Editing an antibody against a CsbD family protein

The target was a CsbD family protein from Nitrospirota. Its site combined helices rich in charged and polar residues with adjoining loops, and the binder was an antibody Fv.

Target sequence: MNKEQFKGNWNQFKGEVKKKWGKFTDDELTQIEGDYDKFKGRAQELYGDQKEEVNKWTEDWQAKNQPVR

Starting design: VH: QVQLVQSGAEVKKPGASVKVSCKASGYTFTSYSIHWVRQAPGQRLEWMGDISPKYGLTGYNQKFKGRVTITRDTSASTAYMELSSLRSEDTAVYYCARLKTDKFDSWGQGTLVTVSS VL: DIVMTQSPLSLPVTPGEPASISCRSRQSLLDILGYNGLAWYLQKPGQSPQLLIYKASNRASGVPDRFSGSGSGTDFTLKISRVEAEDVGVYYCFQLFQTPWTFGGGTKLEIK

All structures and binding effects were computed with a model, not measured. Numbering runs sequentially along each chain, not by an antibody scheme.

At the start, the heavy-chain loop CDR-H2 lay against target Gln31, Ile32, Lys38, Arg42 and Glu45, while CDR-H3 reached Tyr47 and Gly48. The light-chain loop CDR-L1 covered target Lys20, Trp21, Gln50 and Glu53, and CDR-L3 followed the target loop from Gly22 to Thr25.

The first mutant carried light-chain p.Thr99Ala. This CDR-L3 threonine had rested on target Lys23 and Thr25 and shared a backbone hydrogen bond with Gly22. Predicted affinity was essentially unchanged, and the starting sequence remained the working design. Alanine lost the packing but kept the backbone bond, suggesting that the side chain contributed little at this stage.

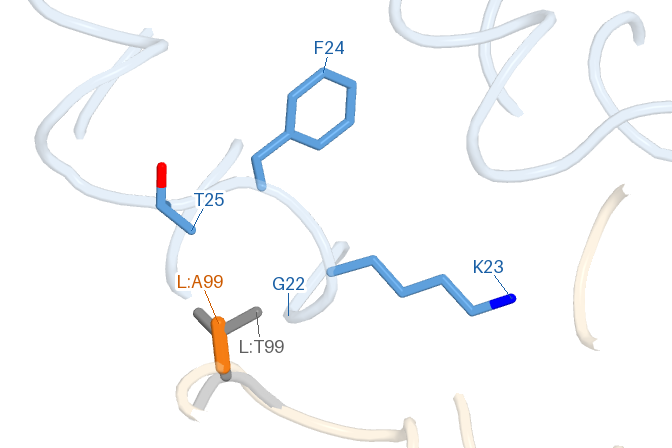
Light-chain p.Thr99Ala, with the old side chain gray, the new one orange, and target Gly22, Lys23, Phe24 and Thr25 blue. Each close-up shows one of several predicted models, with close polar atoms joined by dashes; a bond that most other predictions lack is treated as absent in the text.

Heavy-chain p.Leu99Ile came with light-chain p.Leu33Ile. The first leucine, in CDR-H3, had grazed target Glu45 and Leu46; the second, in CDR-L1, had lain against Trp21, Gln50 and Glu53. The predicted effect was neutral, and neither edit was kept. Heavy-chain Ile99 had no lasting contact and light-chain Ile33 lost target Trp21, perhaps offset by gains such as a hydrogen bond from heavy-chain Ser33 to target Arg42.

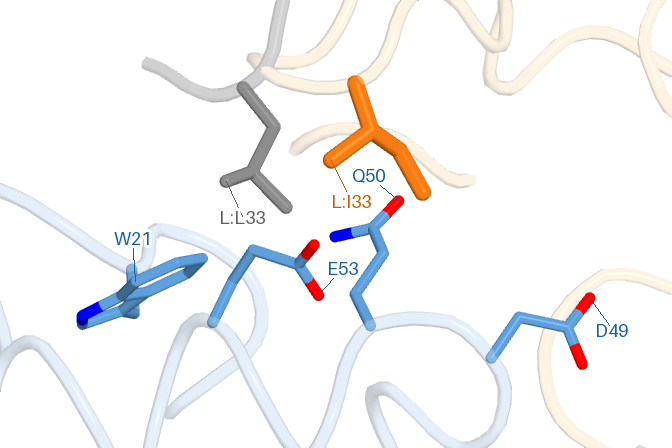
Light-chain p.Leu33Ile beside target Trp21, Gln50 and Glu53.

Light-chain p.Ile32Pro changed a CDR-L1 residue that had touched target Lys20 and Trp21. This mutant was predicted to bind better and became the working design. Proline kept both contacts, while light-chain Thr99 gained hydrogen bonds to target Lys18 and the Gly22 backbone. Proline restricts backbone motion, so it may have favored a loop shape that seated neighboring CDR-L3 better.

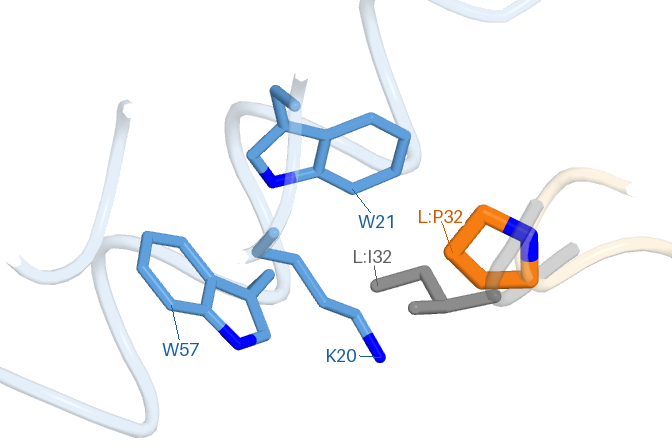
Light-chain p.Ile32Pro with target Lys20, Trp21 and Trp57.

In CDR-H3, heavy-chain p.Asp102Asn removed the charge from a residue that had only brushed target Lys23. It was expected neither to help nor to hurt and was set aside. Asparagine hydrogen-bonded to target Lys23 and Asp49, but such bonds compete with water and may have brought little net gain.

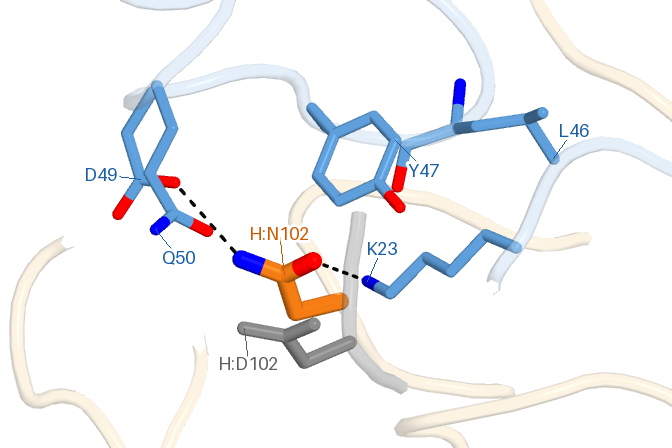
Heavy-chain p.Asp102Asn near target Lys23 and Asp49.

The next mutant combined heavy-chain p.Gly59His and light-chain p.Thr99Gln. The CDR-H2 glycine had skimmed target Thr25, Asp27 and Glu28. The threonine now bonded to Lys18 and the backbones of Gly22 and Phe24, besides touching Lys23 and Thr25. Predicted affinity decreased sharply, and the pair was dropped. Glutamine bonded to target Glu28 and the Lys23 backbone instead of the old partners, histidine made only glancing contacts, and CDR-H2 lost some packing on Ile32 and Arg42. Either larger side chain could have disturbed the fit.

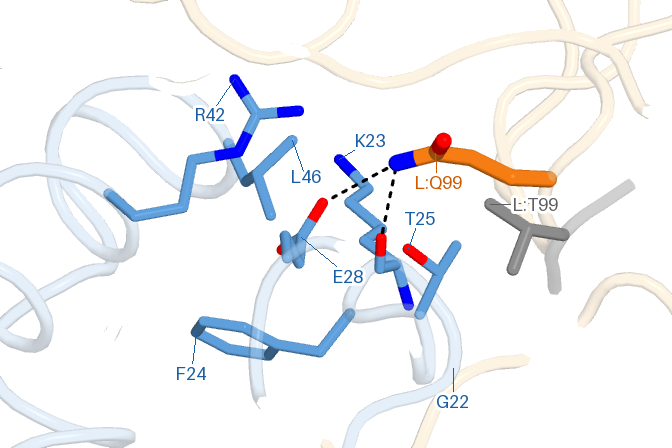
Light-chain p.Thr99Gln with target Gly22 through Thr25 and Glu28.

Light-chain p.Phe97Thr and p.Trp101Phe shrank two CDR-L3 side chains. The phenylalanine had hardly reached target Gly22 and Lys23, whereas the tryptophan had pressed against Lys23 and Leu46. The predicted effect was positive, and both edits entered the working design. Thr97 remained peripheral, Phe101 kept only target Lys23, and the backbone of heavy-chain Thr101 gained a hydrogen bond to that lysine. Less bulk may have let the lysine settle between the chains, though neither edit could be credited alone.

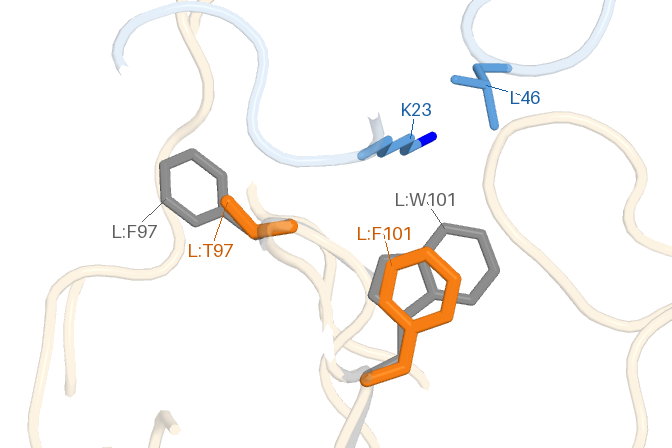
Light-chain p.Phe97Thr and p.Trp101Phe with target Lys23 and Leu46.

Heavy-chain p.Thr101Ile then altered the CDR-H3 residue that had made this backbone bond and leaned on target Tyr47. Predicted affinity held steady, so threonine stayed. Isoleucine preserved both interactions, implying that the hydroxyl was dispensable.

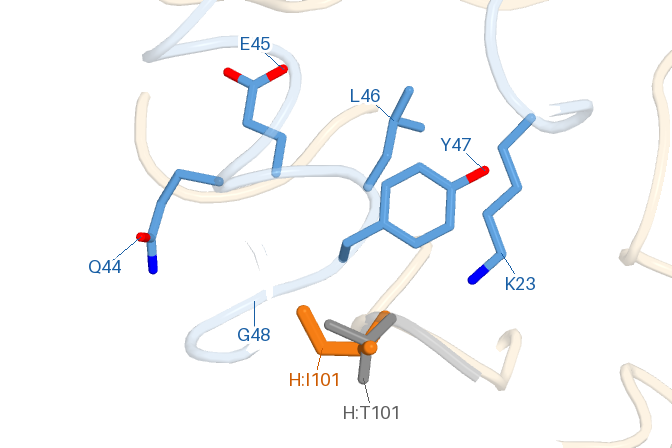
Heavy-chain p.Thr101Ile beside target Lys23 and Tyr47.

Heavy-chain p.Leu99Arg was paired with light-chain p.Leu33Phe. The heavy-chain leucine had sat just within reach of target Glu45 and Leu46, and the light-chain one against Trp21, Gln50 and Glu53. The mutant was predicted to bind far worse and was discarded. Phenylalanine added target Tyr47, but arginine brought a positive charge near Lys23 and Arg42, and hydrogen bonds to Gly22, Lys23 and Glu28 disappeared elsewhere. Charge repulsion was a plausible cause, although the bulkier ring may have contributed.

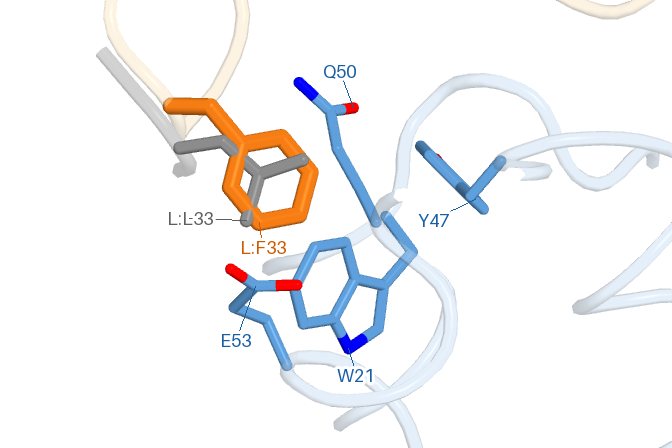
Light-chain p.Leu33Phe among target Trp21, Tyr47, Gln50 and Glu53.

Heavy-chain p.Thr58Ser and p.Thr101Val followed. Thr58, in CDR-H2, had hydrogen-bonded to target Gln31 and the Glu28 backbone, and Thr101 had engaged Lys23 and Tyr47. With little change in predicted binding, the working design stood. Valine kept its predecessor's contacts, while serine retained only a backbone bond to target Gln31. New packing of heavy-chain Tyr55 on target Glu45 may have compensated.

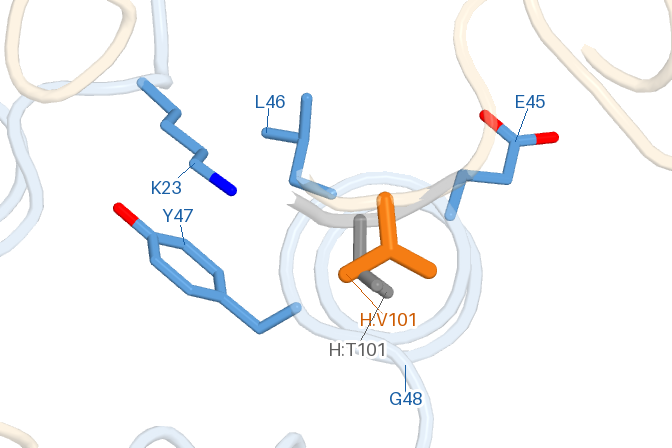
Heavy-chain p.Thr101Val with target Lys23, Glu45 and Tyr47.

Light-chain p.Leu33Trp and p.Leu96Trp replaced the leucine facing target Trp21, Gln50 and Glu53 and a CDR-L3 leucine in faint contact with Lys23. Together they were expected to hurt, and neither was retained. Trp33 added target Tyr47 and Val54, and Trp96 lay against Lys23 and Leu46. However, light-chain Pro32 lost target Trp21, and heavy-chain backbone bonds to target Lys23 and Glu28 broke. The large rings probably made their contacts at the expense of the surrounding fit.

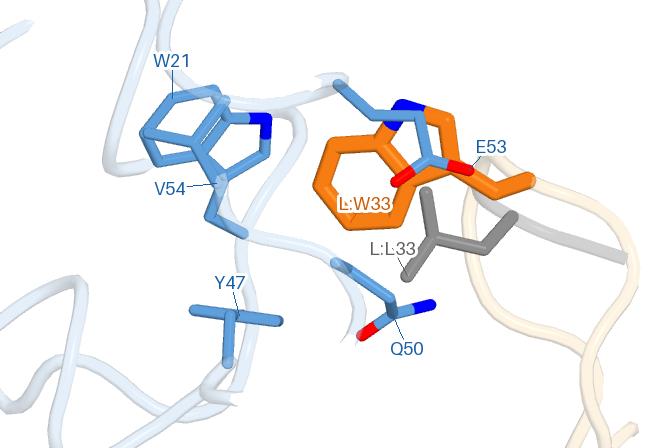
Light-chain p.Leu33Trp with target Trp21, Tyr47, Gln50, Glu53 and Val54.

In CDR-H2, heavy-chain p.Asp50Phe accompanied p.Ser52Ala. The aspartate had formed a salt bridge with target Arg42 while lying near the like-charged Glu28; the serine had touched Arg42 and hydrogen-bonded to Glu45. The predicted effect was negligible, and the edits were not adopted. Both new residues packed against target Arg42, with phenylalanine also covering Thr25 and Glu28. Added packing and relief of repulsion may have balanced the lost polar bonds.

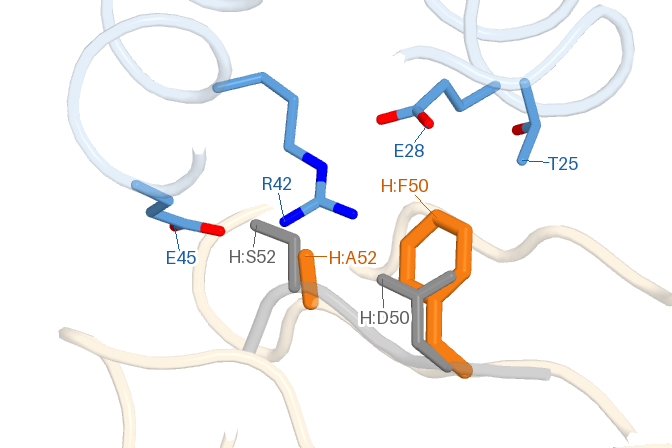
Heavy-chain p.Asp50Phe and p.Ser52Ala with target Thr25, Glu28, Arg42 and Glu45.

Heavy-chain p.Gly56Asp came with light-chain p.Leu33Val. The CDR-H2 glycine had grazed target Gln31, and the leucine had contacted Trp21, Gln50 and Glu53. Predicted affinity increased, making this the working design. Aspartate still scarcely met target Gln31, valine gave up Trp21, and heavy-chain Tyr55 gained target Glu45. These contacts did not clearly explain the gain or show which edit supplied it.

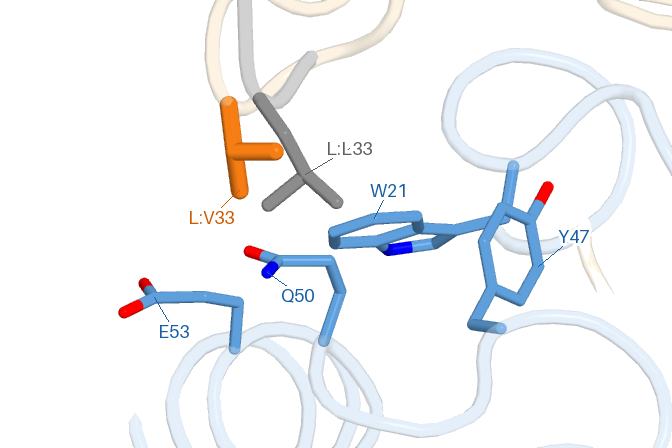
Light-chain p.Leu33Val near target Trp21, Gln50 and Glu53.

Heavy-chain p.Tyr55Phe and p.Leu57Tyr changed two packing residues of CDR-H2. The tyrosine had covered target Lys38, Gly41 and Glu45, and the leucine Gln31, Ile32, Lys38 and Arg42. The predicted effect was strongly negative, so both were rejected. Phe55 lost target Lys38; Tyr57 kept leucine's partners, but adjacent heavy-chain Thr58 lost hydrogen bonds to target Glu28 and Gln31. The larger residue at 57 may have displaced the loop, though the missing hydroxyl at 55 could also have mattered.

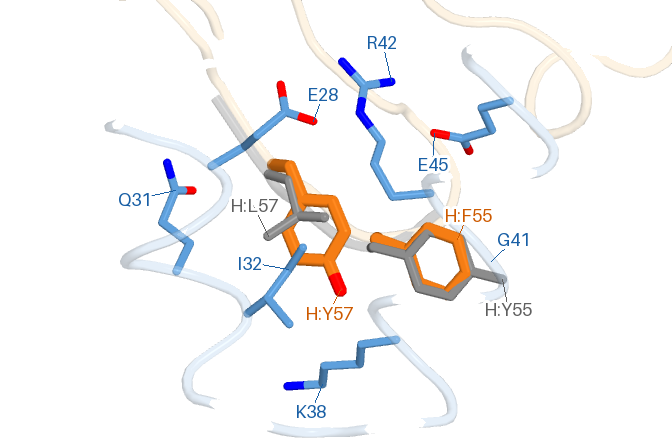
Heavy-chain p.Tyr55Phe and p.Leu57Tyr with target Gln31, Ile32, Lys38, Arg42 and Glu45.

Another mutant joined heavy-chain p.Ser31Asn and p.Ser52Asn. Ser31, in CDR-H1, had lightly touched target Glu45, while Ser52 had bonded to it and rested on Arg42. It was predicted to bind worse and went no further. Both asparagines kept those contacts, and target Glu45 gained a bond to the heavy-chain Ser33 backbone but lost its packing with heavy-chain Tyr55. That exchange offered no clear explanation.

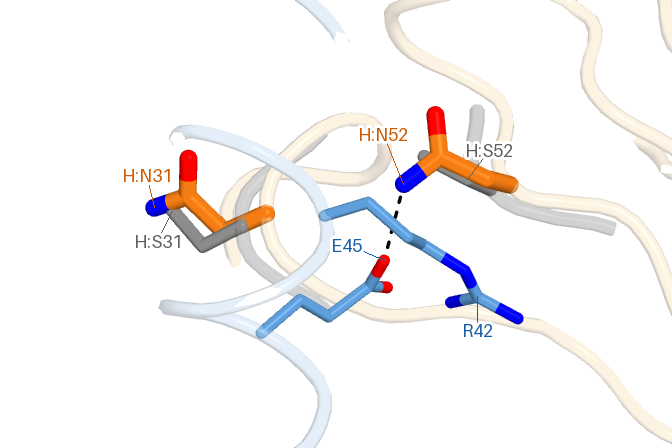
Heavy-chain p.Ser31Asn and p.Ser52Asn beside target Arg42 and Glu45.

Light-chain p.Tyr35Phe and p.Thr97Val each removed a hydroxyl. The CDR-L1 tyrosine had leaned on target Gln50, and the threonine had skirted Gly22 and Lys23. Predicted affinity stayed about level, leaving the working design as it was. Phenylalanine nearly lost target Gln50, while valine gained a backbone bond with Lys23, changes that possibly cancelled.

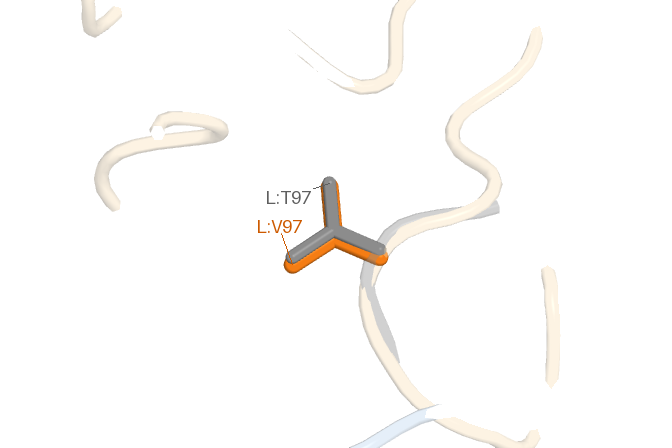
Light-chain p.Thr97Val, with no target residue near enough to be drawn.

Light-chain p.Pro32Ile and p.Thr97Phe restored two starting residues. Proline had sat against target Lys20 and Trp21, with threonine marginally touching Gly22 and Lys23. Predicted affinity decreased, and the reversions were dropped. Isoleucine held only target Trp21, phenylalanine remained peripheral, and heavy-chain Thr101 lost target Tyr47. This agreed with proline's earlier benefit, although renewed bulk at 97 might have shared the cost.

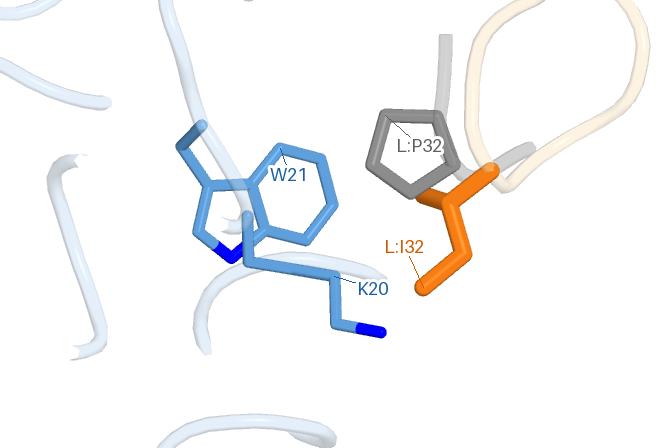
Light-chain p.Pro32Ile with target Lys20 and Trp21.

The best design overall carried heavy-chain p.Gly56Asp and light-chain p.Ile32Pro, p.Leu33Val, p.Phe97Thr and p.Trp101Phe. It was predicted to bind far better than the start, and its interface was modelled with confidence.

Final design: VH: QVQLVQSGAEVKKPGASVKVSCKASGYTFTSYSIHWVRQAPGQRLEWMGDISPKYDLTGYNQKFKGRVTITRDTSASTAYMELSSLRSEDTAVYYCARLKTDKFDSWGQGTLVTVSS VL: DIVMTQSPLSLPVTPGEPASISCRSRQSLLDPVGYNGLAWYLQKPGQSPQLLIYKASNRASGVPDRFSGSGSGTDFTLKISRVEAEDVGVYYCFQLTQTPFTFGGGTKLEIK

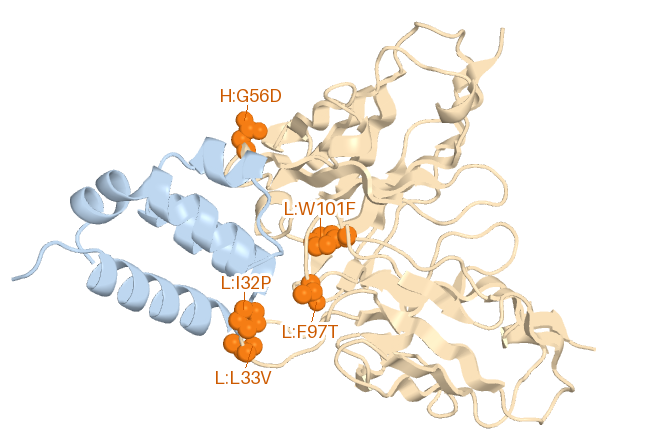
The whole final complex, with the target pale blue, the binder pale orange and side chains that differ from the start as orange spheres.

Against this target, the predictions favored fit over added bulk. On the light-chain side they favored proline at 32 against target Lys20 and Trp21, the only gain traced to a single edit. Paired edits pointed to a compact aliphatic residue at 33 facing target Gln50 and Glu53, and to threonine or valine at 97 with phenylalanine at 101 around target Lys23. Light-chain Thr99 hydrogen-bonded along that target loop, although alanine was tolerated before its network expanded.

On the heavy-chain side, the predictions favored keeping Tyr55 and Leu57 against the helical surface, alongside Asp56, with Thr58 or serine bonding to target Gln31. A small residue suited heavy-chain 52, position 50 accepted aspartate or, with alanine at 52, phenylalanine, and 101 accepted threonine, valine or isoleucine against target Tyr47. The features to avoid, all inferred from paired edits, were positive charge at heavy-chain 99 near target Lys23 and Arg42, aromatic rings at light-chain 33 or 96 and heavy-chain 57, and joint enlargement of heavy-chain 59 and light-chain 99.